The target was pyridoxal 5'-phosphate synthase from Ditrysia.

Target sequence: MFHLPKAVTYTCTMSIGIGGMRNCDTYKNGAFLEKSMTWKEPFGQFKCWFEEARATKTILEPSAMCLATVSQEGFPSARFVLCKGYGKEGFKFYTNYGSKKAKDIEGNPNVAATFYWDILNRSVRIEGTVEKLSEAENLKYFRTRAVANQIAACTSYQSTPIVSKDILCQRQKVLEQEYLIPGKEVPKPSNWGGYLLVPRSVEFWQGHNERFHDRIKYRRPYKGEVPDQKLLHEGEGGWVIERLSP

Starting minibinder sequence: VDADIDFNDPYLRRIAAFLALFDPDELDGDDDDSGNPVEGYMRRILSRRGNDDDETTRRLYDLYEEAR

Structure prediction before any mutation:
Amino acid sequence: MFHLPKAVTYTCTMSIGIGGMRNCDTYKNGAFLEKSMTWKEPFGQFKCWFEEARATKTILEPSAMCLATVSQEGFPSARFVLCKGYGKEGFKFYTNYGSKKAKDIEGNPNVAATFYWDILNRSVRIEGTVEKLSEAENLKYFRTRAVANQIAACTSYQSTPIVSKDILCQRQKVLEQEYLIPGKEVPKPSNWGGYLLVPRSVEFWQGHNERFHDRIKYRRPYKGEVPDQKLLHEGEGGWVIERLSP
Amino acid sequence: VDADIDFNDPYLRRIAAFLALFDPDELDGDDDDSGNPVEGYMRRILSRRGNDDDETTRRLYDLYEEAR
């Protein structure tokens, strides 16, 4: 399902983190407790939940997230995209740089993204800013894709009005004959590449059948803000942690 | 864990409708598959759920093309 390079693949280390998240002292009646969080920064916590979602066969595509962008004029737009990688640097997705979402991002880099894993009664809400990935990283990821995907990107790159998809099929067959030769590389289209969502906040929502739902937010502190050990807890890596009202 | 999933048309239609929300370019195919990359993606996700049947993959692709 994920076709990430090994260098950007986030290995599941759930066996270490799960105990901390679900031990009986921390999880009284399944409660998700901010004081006892094993992960003091959001990426370890996300990895734990994401790997559990990946292990859940009835969740079709755990990497799907609803990405909200805002146009230069201030109008919101949202659509589903696939998260192709994550780590302490942020969350990655790839797209056509001429798309509506990419045009919005160029005029306003502020975005939100939401994961929803209904079977686990979980949601993750991310807010932050988006940066283009370097062309070196774009090419590296492009090369990890199946050759058929690389060719398909070249077929649709033309941006030319097309009278039928038969022409696309013919172009794809020609490109396949040229590039399905050992040692020959498919050229990456210049208008294809990735973005890095650098989060300002990551909020974890855990629903429960018999109790209030848990909402735990990791965020960057506001200017001048000091953790008070009651409502705002100090995390690691410059993160603070707070429980939000359901 | 795991009653076998019934890969009937209603189930396949839900998958097809969901996948139609994404740009086809995001649906990465199999490394060794020279066919249609969306079908390659479908084969992989079906295989992970216990189905290696090419007929099921083709049926899912047909339903996907109807949905988009």

All structures and binding outcomes here are computed predictions, with no measurements behind them.

## Round 1: Binder Asp28 and Asp30

With p.Asp28Tyr/p.Asp30Val introduced, the binder's predicted affinity for the target fell. Binder Asp28, in a loop, had formed salt bridges with target Lys84 and Arg145 and a hydrogen bond with target Tyr141, while binder Asp30 had only grazed target Ala146. The variant could not be placed reliably on the target, but losing the negative charge beside two basic residues was a plausible cause. The starting design was retained.

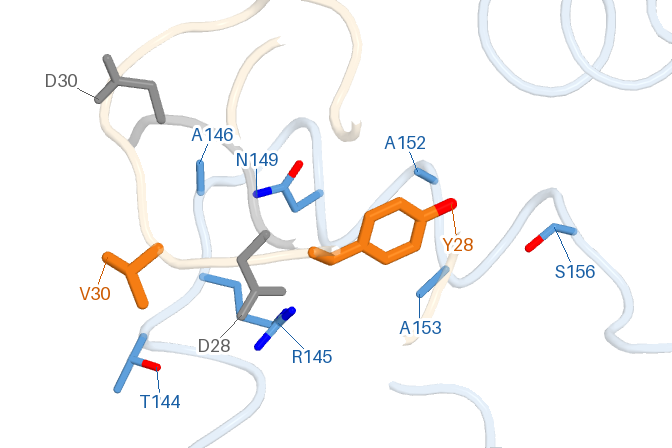
The p.Asp28Tyr/p.Asp30Val replacements, with old side chains in gray, new ones in orange, and target residues including Arg145, Ala146 and Asn149 in blue. Each close-up shows one of several predicted models, with close polar atoms joined by dashes; some don't hold up in repeat predictions, and the text doesn't count them.

## Round 2: Binder Asp25 and Leu27

Where p.Asp25Asn/p.Leu27His was made, the binder's modelled affinity slipped. These loop positions made backbone hydrogen bonds to target Arg145 and Asn149, respectively, both before and after. Such bonds can survive a change of side chain, and here the contacts did not explain the decline. Neither replacement was kept.

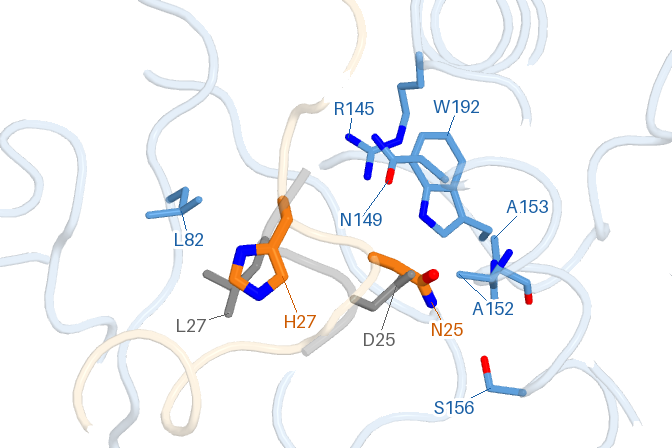
The p.Asp25Asn/p.Leu27His replacements with target Leu82, Arg145, Asn149 and Trp192.

## Round 3: Binder Asp28 and Asp32

The predicted affinity of the p.Asp28Glu/p.Asp32Lys variant, set against the starting design, came out ahead. Binder Glu28 kept the salt bridges to target Lys84 and Arg145 and the hydrogen bond to Tyr141, and it also packed against target Asn149. Binder loop position 32 had no lasting contact with either side chain.

Glutamate offers the same charge as aspartate with one more methylene group, so its extra reach was the likelier source of the gain, although it was not tested alone. The pair was carried forward.

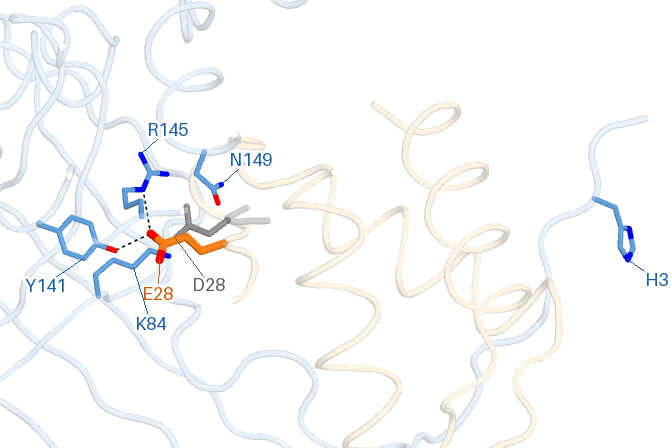
The p.Asp28Glu replacement with target Lys84, Tyr141, Arg145 and Asn149.

## Round 4: Binder Asp23 and Arg48

Given p.Asp23Glu/p.Arg48Leu, computed binding to the target dropped below that of the best design so far. Binder Asp23, in the loop, had rested against target Gln158 and hydrogen-bonded to it. Binder Arg48, in the second helix, had bonded to the backbone of target Arg54. Neither new residue held a steady contact, and a hydrogen bond from binder Asp25 to target Trp192 also disappeared. Any of these polar losses could have mattered, and the pair was discarded.

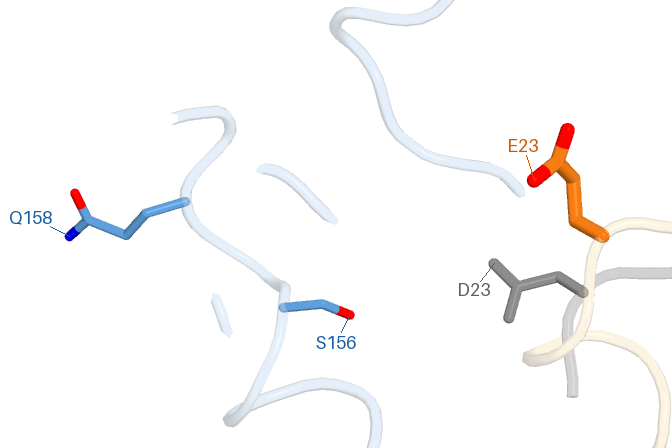
The p.Asp23Glu replacement with target Ser156 and Gln158.

## Round 5: Binder Glu28 and Glu65

With p.Glu28Asp/p.Glu65Met introduced, predicted affinity fell. Back at aspartate, binder position 28 retained its salt bridges and hydrogen bond but stopped packing against target Asn149, and binder Asp25 lost its bond to target Trp192. In the binder's third helix, Met65 gave up the faint contact that glutamate had made with target Lys165. The result fitted a preference for the longer acid at position 28 without isolating it. Both glutamates stayed.

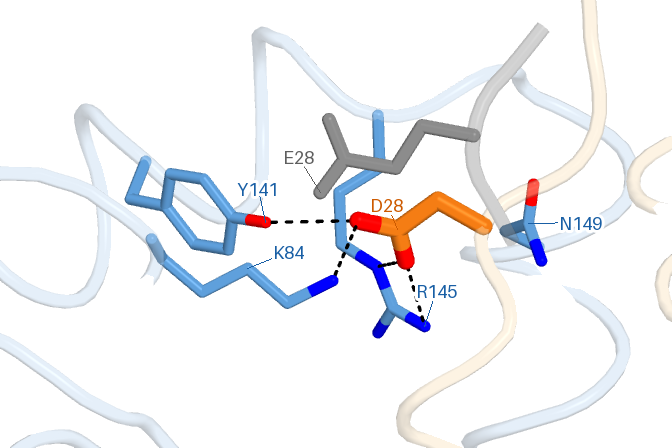
The p.Glu28Asp replacement with target Lys84, Tyr141, Arg145 and Asn149.

## Round 6: Binder Tyr11 and Arg48

Where p.Tyr11Gln/p.Arg48Lys was made, the binder's expected affinity climbed. Position 11, in the binder's first helix, had no persistent target contact before or after. Binder Lys48 lacked the arginine's hydrogen bond to the backbone of target Arg54 and merely brushed target Lys57.

The binder also shifted, bringing its N-terminal end onto target Lys57: binder Asp2 made a backbone hydrogen bond, Asp4 a salt bridge and Ile5 a packing contact. These may have outweighed the loss of binder Phe18's packing and Arg49's hydrogen bond at target Leu60. Both replacements were adopted.

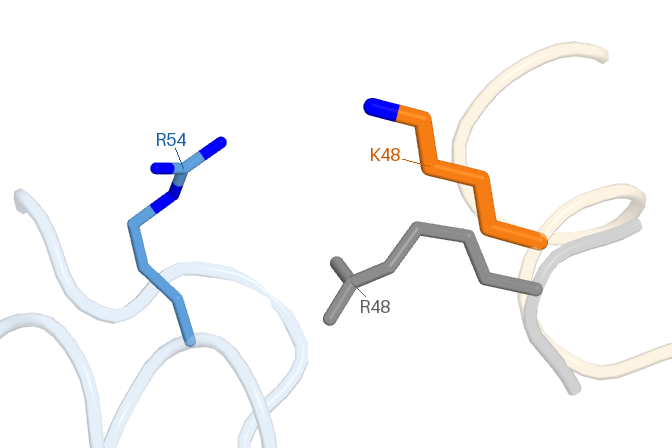
The p.Arg48Lys replacement with target Arg54.

## Round 7: Binder Arg14 and Asp25

The modelled affinity of the p.Arg14Ile/p.Asp25Trp variant, set against the best design so far, came out far behind. Binder position 14 engaged the target steadily in neither form. Binder Asp25 had held target Arg145 through a salt bridge and a backbone hydrogen bond, and had also bonded to target Trp192. The bulky tryptophan instead lay against target Tyr94, Thr95, Asn149, Ala152, Ala153 and Trp192.

The binder moved, and its Glu28 gained contacts with target Arg145 and Ala146 but lost the salt bridge to Lys84. Broader packing apparently could not make up for the lost charge pairs, and the variant was dropped.

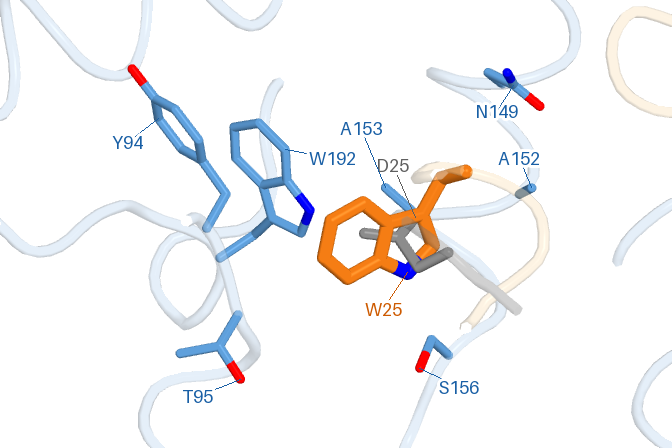
The p.Asp25Trp replacement with target Tyr94, Thr95, Asn149, Ala153 and Trp192.

## Round 8: Binder Ile45 and Arg49

Predicted binding to the target, given p.Ile45Leu/p.Arg49Leu, rose. In the binder's second helix, Ile45 had scarcely reached target Leu60, while Arg49 had bonded to the backbones of target Lys57 and Ile59 and leaned on Lys57 and Leu60. Both new leucines packed against target Leu60.

As the binder resettled, its Phe18 returned to target Leu60 and its Lys48 bonded to the backbone of target Ile59, while the N-terminal contacts with target Lys57 vanished. Surrounding a nonpolar target side chain with nonpolar partners seemed to be worth more than the polar contacts surrendered. This variant became the best design so far.

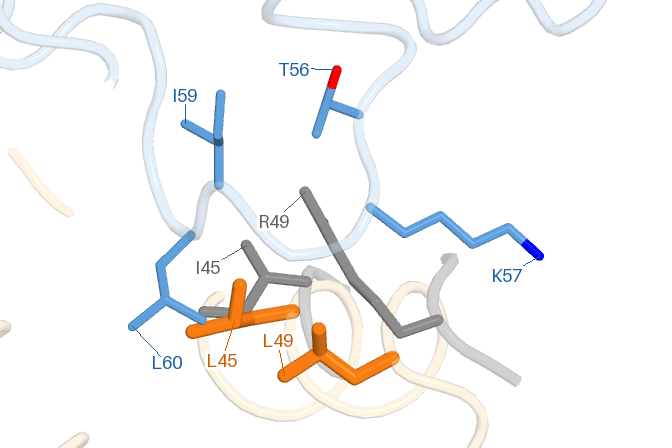
The p.Ile45Leu/p.Arg49Leu replacements with target Thr56, Lys57, Ile59 and Leu60.

## Round 9: Binder Glu26 and Lys48

With p.Glu26Asp/p.Lys48Arg introduced, computed affinity fell sharply. Binder Glu26 had lain against the target strand at Val81 and Leu82, with hydrogen bonds to Leu82 and Lys84. The shorter aspartate turned instead to target Thr95 and Lys101, and binder Arg48 bonded to the backbone of target Leu60 in place of Ile59.

In the shifted complex, binder Asp25 lost its salt bridge to target Arg145 and its bond to Trp192. Although both replacements preserved charge, together they appeared to pull the loop out of place. Neither was retained.

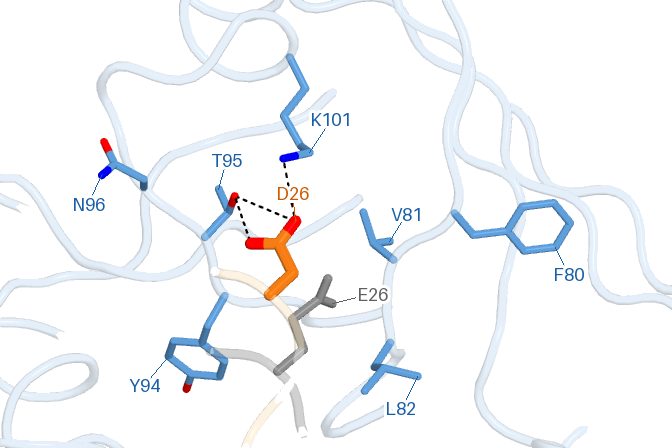
The p.Glu26Asp replacement with target Val81, Leu82, Thr95 and Lys101.

## Round 10: Binder Glu28 and Lys48

Where p.Glu28Arg/p.Lys48Val was made, predicted affinity slid a long way. No dependable bound arrangement emerged, leaving only chemistry as a guide. Arginine would bring a positive charge to the site between target Lys84 and Arg145, and a valine side chain could not donate the lysine's hydrogen bond to target Ile59. The pair was rejected.

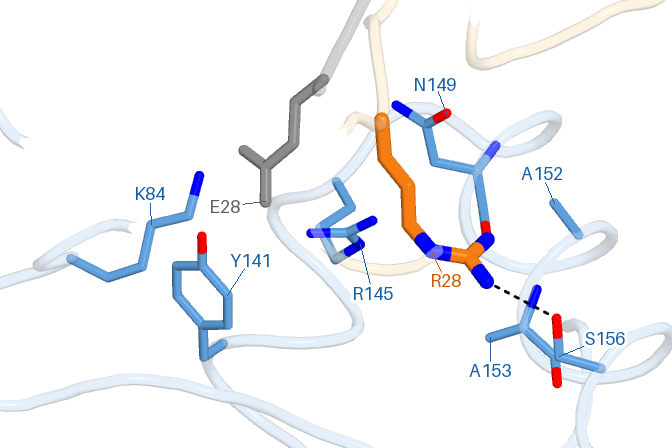
The p.Glu28Arg replacement with target Lys84, Tyr141, Arg145 and Asn149.

## Round 11: Binder Asp23 and Glu28

The expected affinity of the p.Asp23Gly/p.Glu28Gly variant came out far behind that of the best design so far. Binder Asp23 had by now only skimmed target Gln158, but removing the Glu28 side chain erased its salt bridges, its packing and its bond to target Tyr141. Glycine there offered just a backbone hydrogen bond to target Arg145.

The binder shifted, and its Asp25 and Glu65 lost their salt bridges to target Arg145 and Lys165. Missing charge probably hurt, and the glycines may also have loosened the loop. Both were discarded.

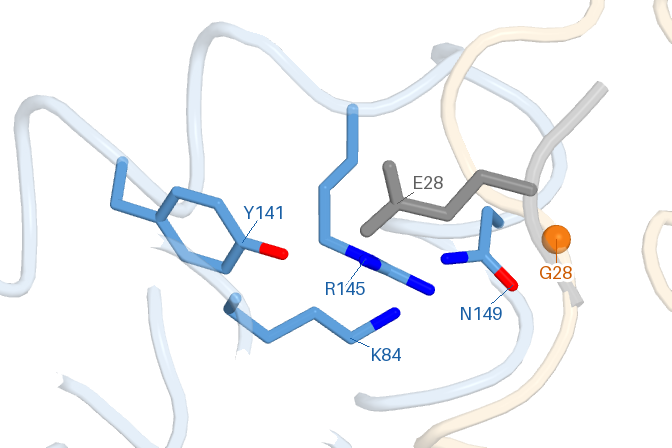
The p.Glu28Gly replacement with target Lys84, Tyr141, Arg145 and Asn149.

## Round 12: Binder Phe22 and Glu28

Modelled binding, given p.Phe22Met/p.Glu28Met, dropped steeply. Binder Phe22 had covered a nonpolar patch formed by target Ala64, Phe80, Val81 and Leu82. The variant's position on the target was too uncertain to assign contacts. A flexible methionine may have filled that patch less well than a ring, and at binder position 28 it offered length without charge. The variant was set aside.

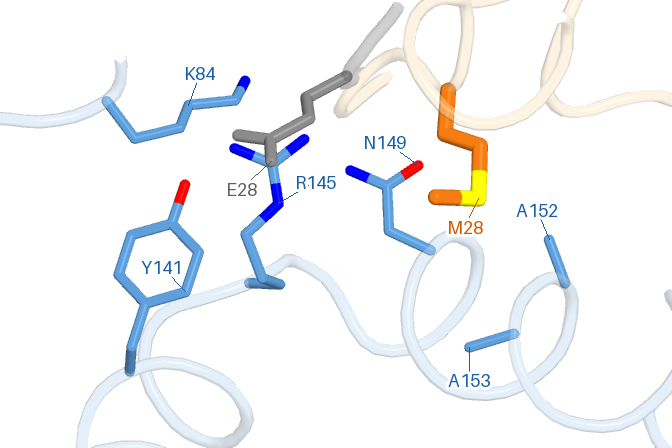
The p.Glu28Met replacement with target Lys84, Tyr141, Arg145 and Asn149.

## Round 13: Binder Gly35 and Tyr41

With p.Gly35Tyr/p.Tyr41Leu introduced, predicted affinity fell heavily. Binder Gly35, in the loop, had lightly touched target Ala148, and binder Tyr41, in the second helix, had hydrogen-bonded to target Glu61. The new complex could not be modelled with confidence. Leucine lacks the hydroxyl for that bond, and a large ring in place of glycine might have strained the loop, but the effects could not be separated. Neither replacement went forward.

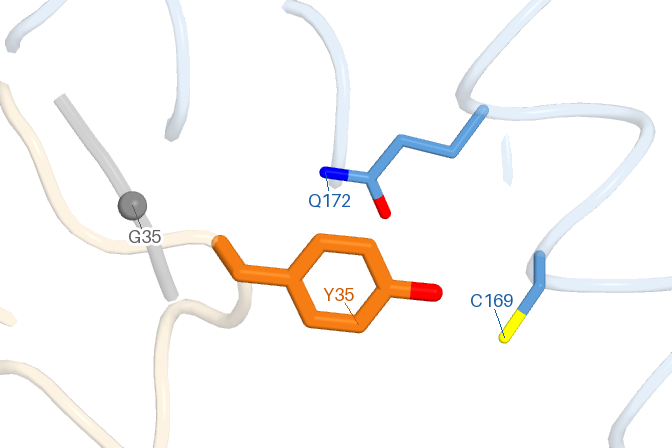
The p.Gly35Tyr replacement with target Cys169 and Gln172.

## Round 14: Binder Asp23 and Asp30

Where p.Asp23Glu/p.Asp30Phe was made, computed affinity declined severely. The two binder aspartates had made only glancing contacts with target Gln158 and Ala146, and their successors held none steadily. Those small losses hardly explained the result. The harm may have been indirect, since the binder moved, its Asp25 lost the salt bridge to target Arg145, and its Glu26 came away from target Val81. Both aspartates were kept.

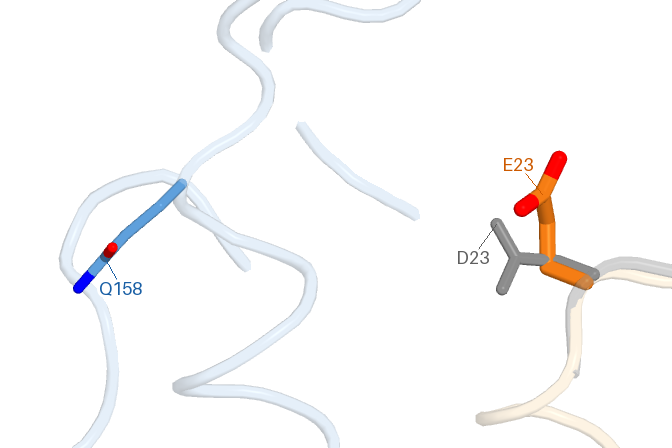
The p.Asp23Glu replacement with target Gln158.

## Round 15: Binder Leu21 and Asp25

The predicted affinity of the p.Leu21Phe/p.Asp25Tyr variant, set against the best design so far, came out far behind. In the binder's first helix, Phe21 met target Phe80 as leucine had. Binder Tyr25 exchanged the aspartate's polar bonds for packing against target Thr95, Ala153 and Trp192 and a hydrogen bond to the backbone of target Asn96.

The binder shifted, parting its Glu26 from target Val81 and its Gly29 from target Asn149. As in round 7, a ring at position 25 seemed a poor substitute for the small acid. The pair was dropped.

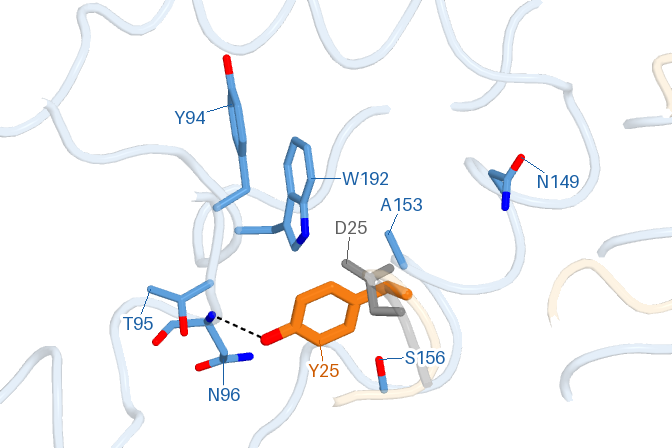
The p.Asp25Tyr replacement with target Thr95, Asn96, Ala153 and Trp192.

## Round 16: Binder Leu21 and Leu45

Expected binding, given p.Leu21Tyr/p.Leu45Phe, dropped sharply. Binder Tyr21 still packed against target Phe80, adding a hydrogen bond to its backbone and contact with target Arg79, while binder Phe45 stayed on target Leu60.

Despite some new packing elsewhere, binder Phe22 lost target Ala64, binder Glu26 lost target Val81, and binder Asp25 lost its salt bridge to target Arg145. The larger rings may have disturbed the fit of the loop, so the leucines remained.

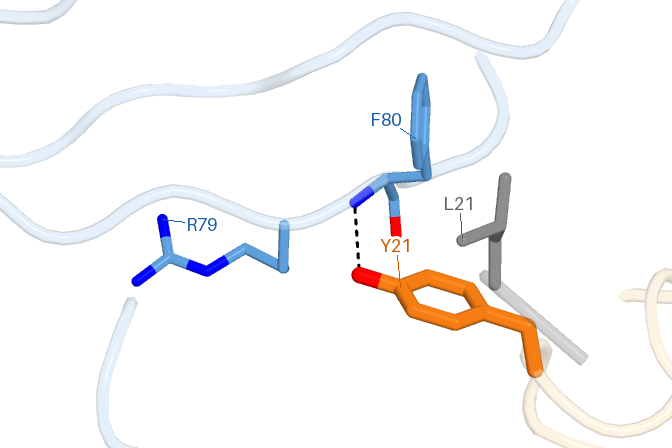
The p.Leu21Tyr replacement with target Arg79 and Phe80.

## Round 17: Binder Asp25 and Glu28

With p.Asp25Met/p.Glu28Asp introduced, modelled affinity fell far below that of the best design so far. Binder Met25 rested on target Ala152 and Ala153 without the former bonds to Arg145 and Trp192. Binder Asp28 kept a salt bridge to target Arg145 and bonded to Ala146 and Asn149, but no longer reached Lys84 or Tyr141. The binder's shift also broke the salt bridge from its Glu65 to target Lys165. The thinner network of charge pairs probably accounted for the decline, and the variant was not kept.

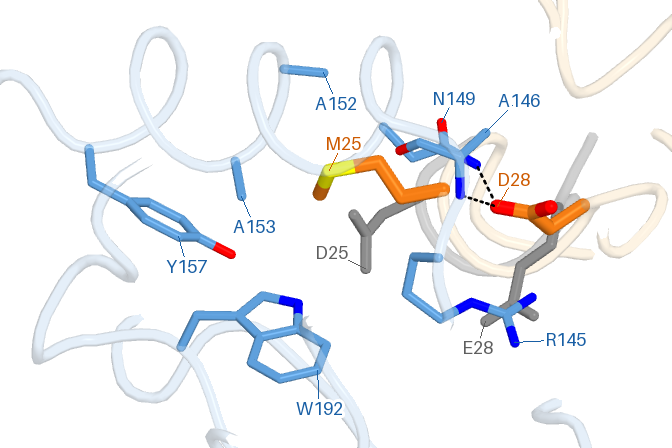
The p.Asp25Met/p.Glu28Asp replacements with target Arg145, Ala146, Asn149, Ala153 and Trp192.

## The resulting design

The best design overall came from round 8 and carried p.Tyr11Gln/p.Asp28Glu/p.Asp32Lys/p.Ile45Leu/p.Arg48Lys/p.Arg49Leu. It was predicted to bind far better than the starting design, with a confidently modelled interface.

Final sequence: VDADIDFNDPQLRRIAAFLALFDPDELEGDDKDSGNPVEGYMRRLLSKLGNDDDETTRRLYDLYEEAR

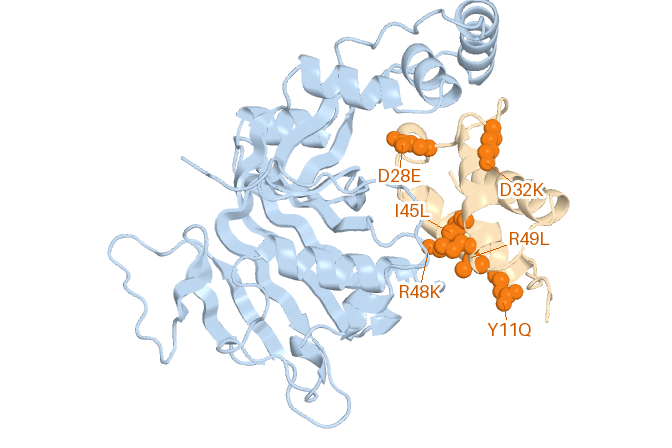
The whole final complex, with the target in pale blue, the binder in pale orange, and side chains that differ from the start as orange spheres.

## What the predictions favored

The predictions favored an acidic binder loop with side chains of particular lengths. Binder Glu28 joined target Lys84, Arg145 and Tyr141, binder Asp25 held target Arg145 and Trp192, and binder Glu26 lay along target Val81 and Leu82. The backbone of binder Leu27 and Gly29 bonded to target Asn149.

They also favored nonpolar cover for two target patches. Binder Leu21 and Phe22 sat on the strands around target Phe80, while binder Ile15, Phe18, Leu45 and Leu49 gathered around target Leu60. Binder Pro37 packed against target Ala148 and Asn149, and polar links ran from binder Tyr41, Lys48 and Glu65 to target Glu61, Ile59 and Lys165, respectively.

Because replacements came in pairs, the lesson at each position remained an inference. The predictions disfavored variants that removed the acid at binder position 25 or 28, shortened Glu26 or Glu28, gave up the ring of Phe22 or Tyr41, or put aromatic bulk at position 21, 30, 35 or 45. Added packing was favored where the loop's salt bridges to target Lys84 and Arg145 stayed intact.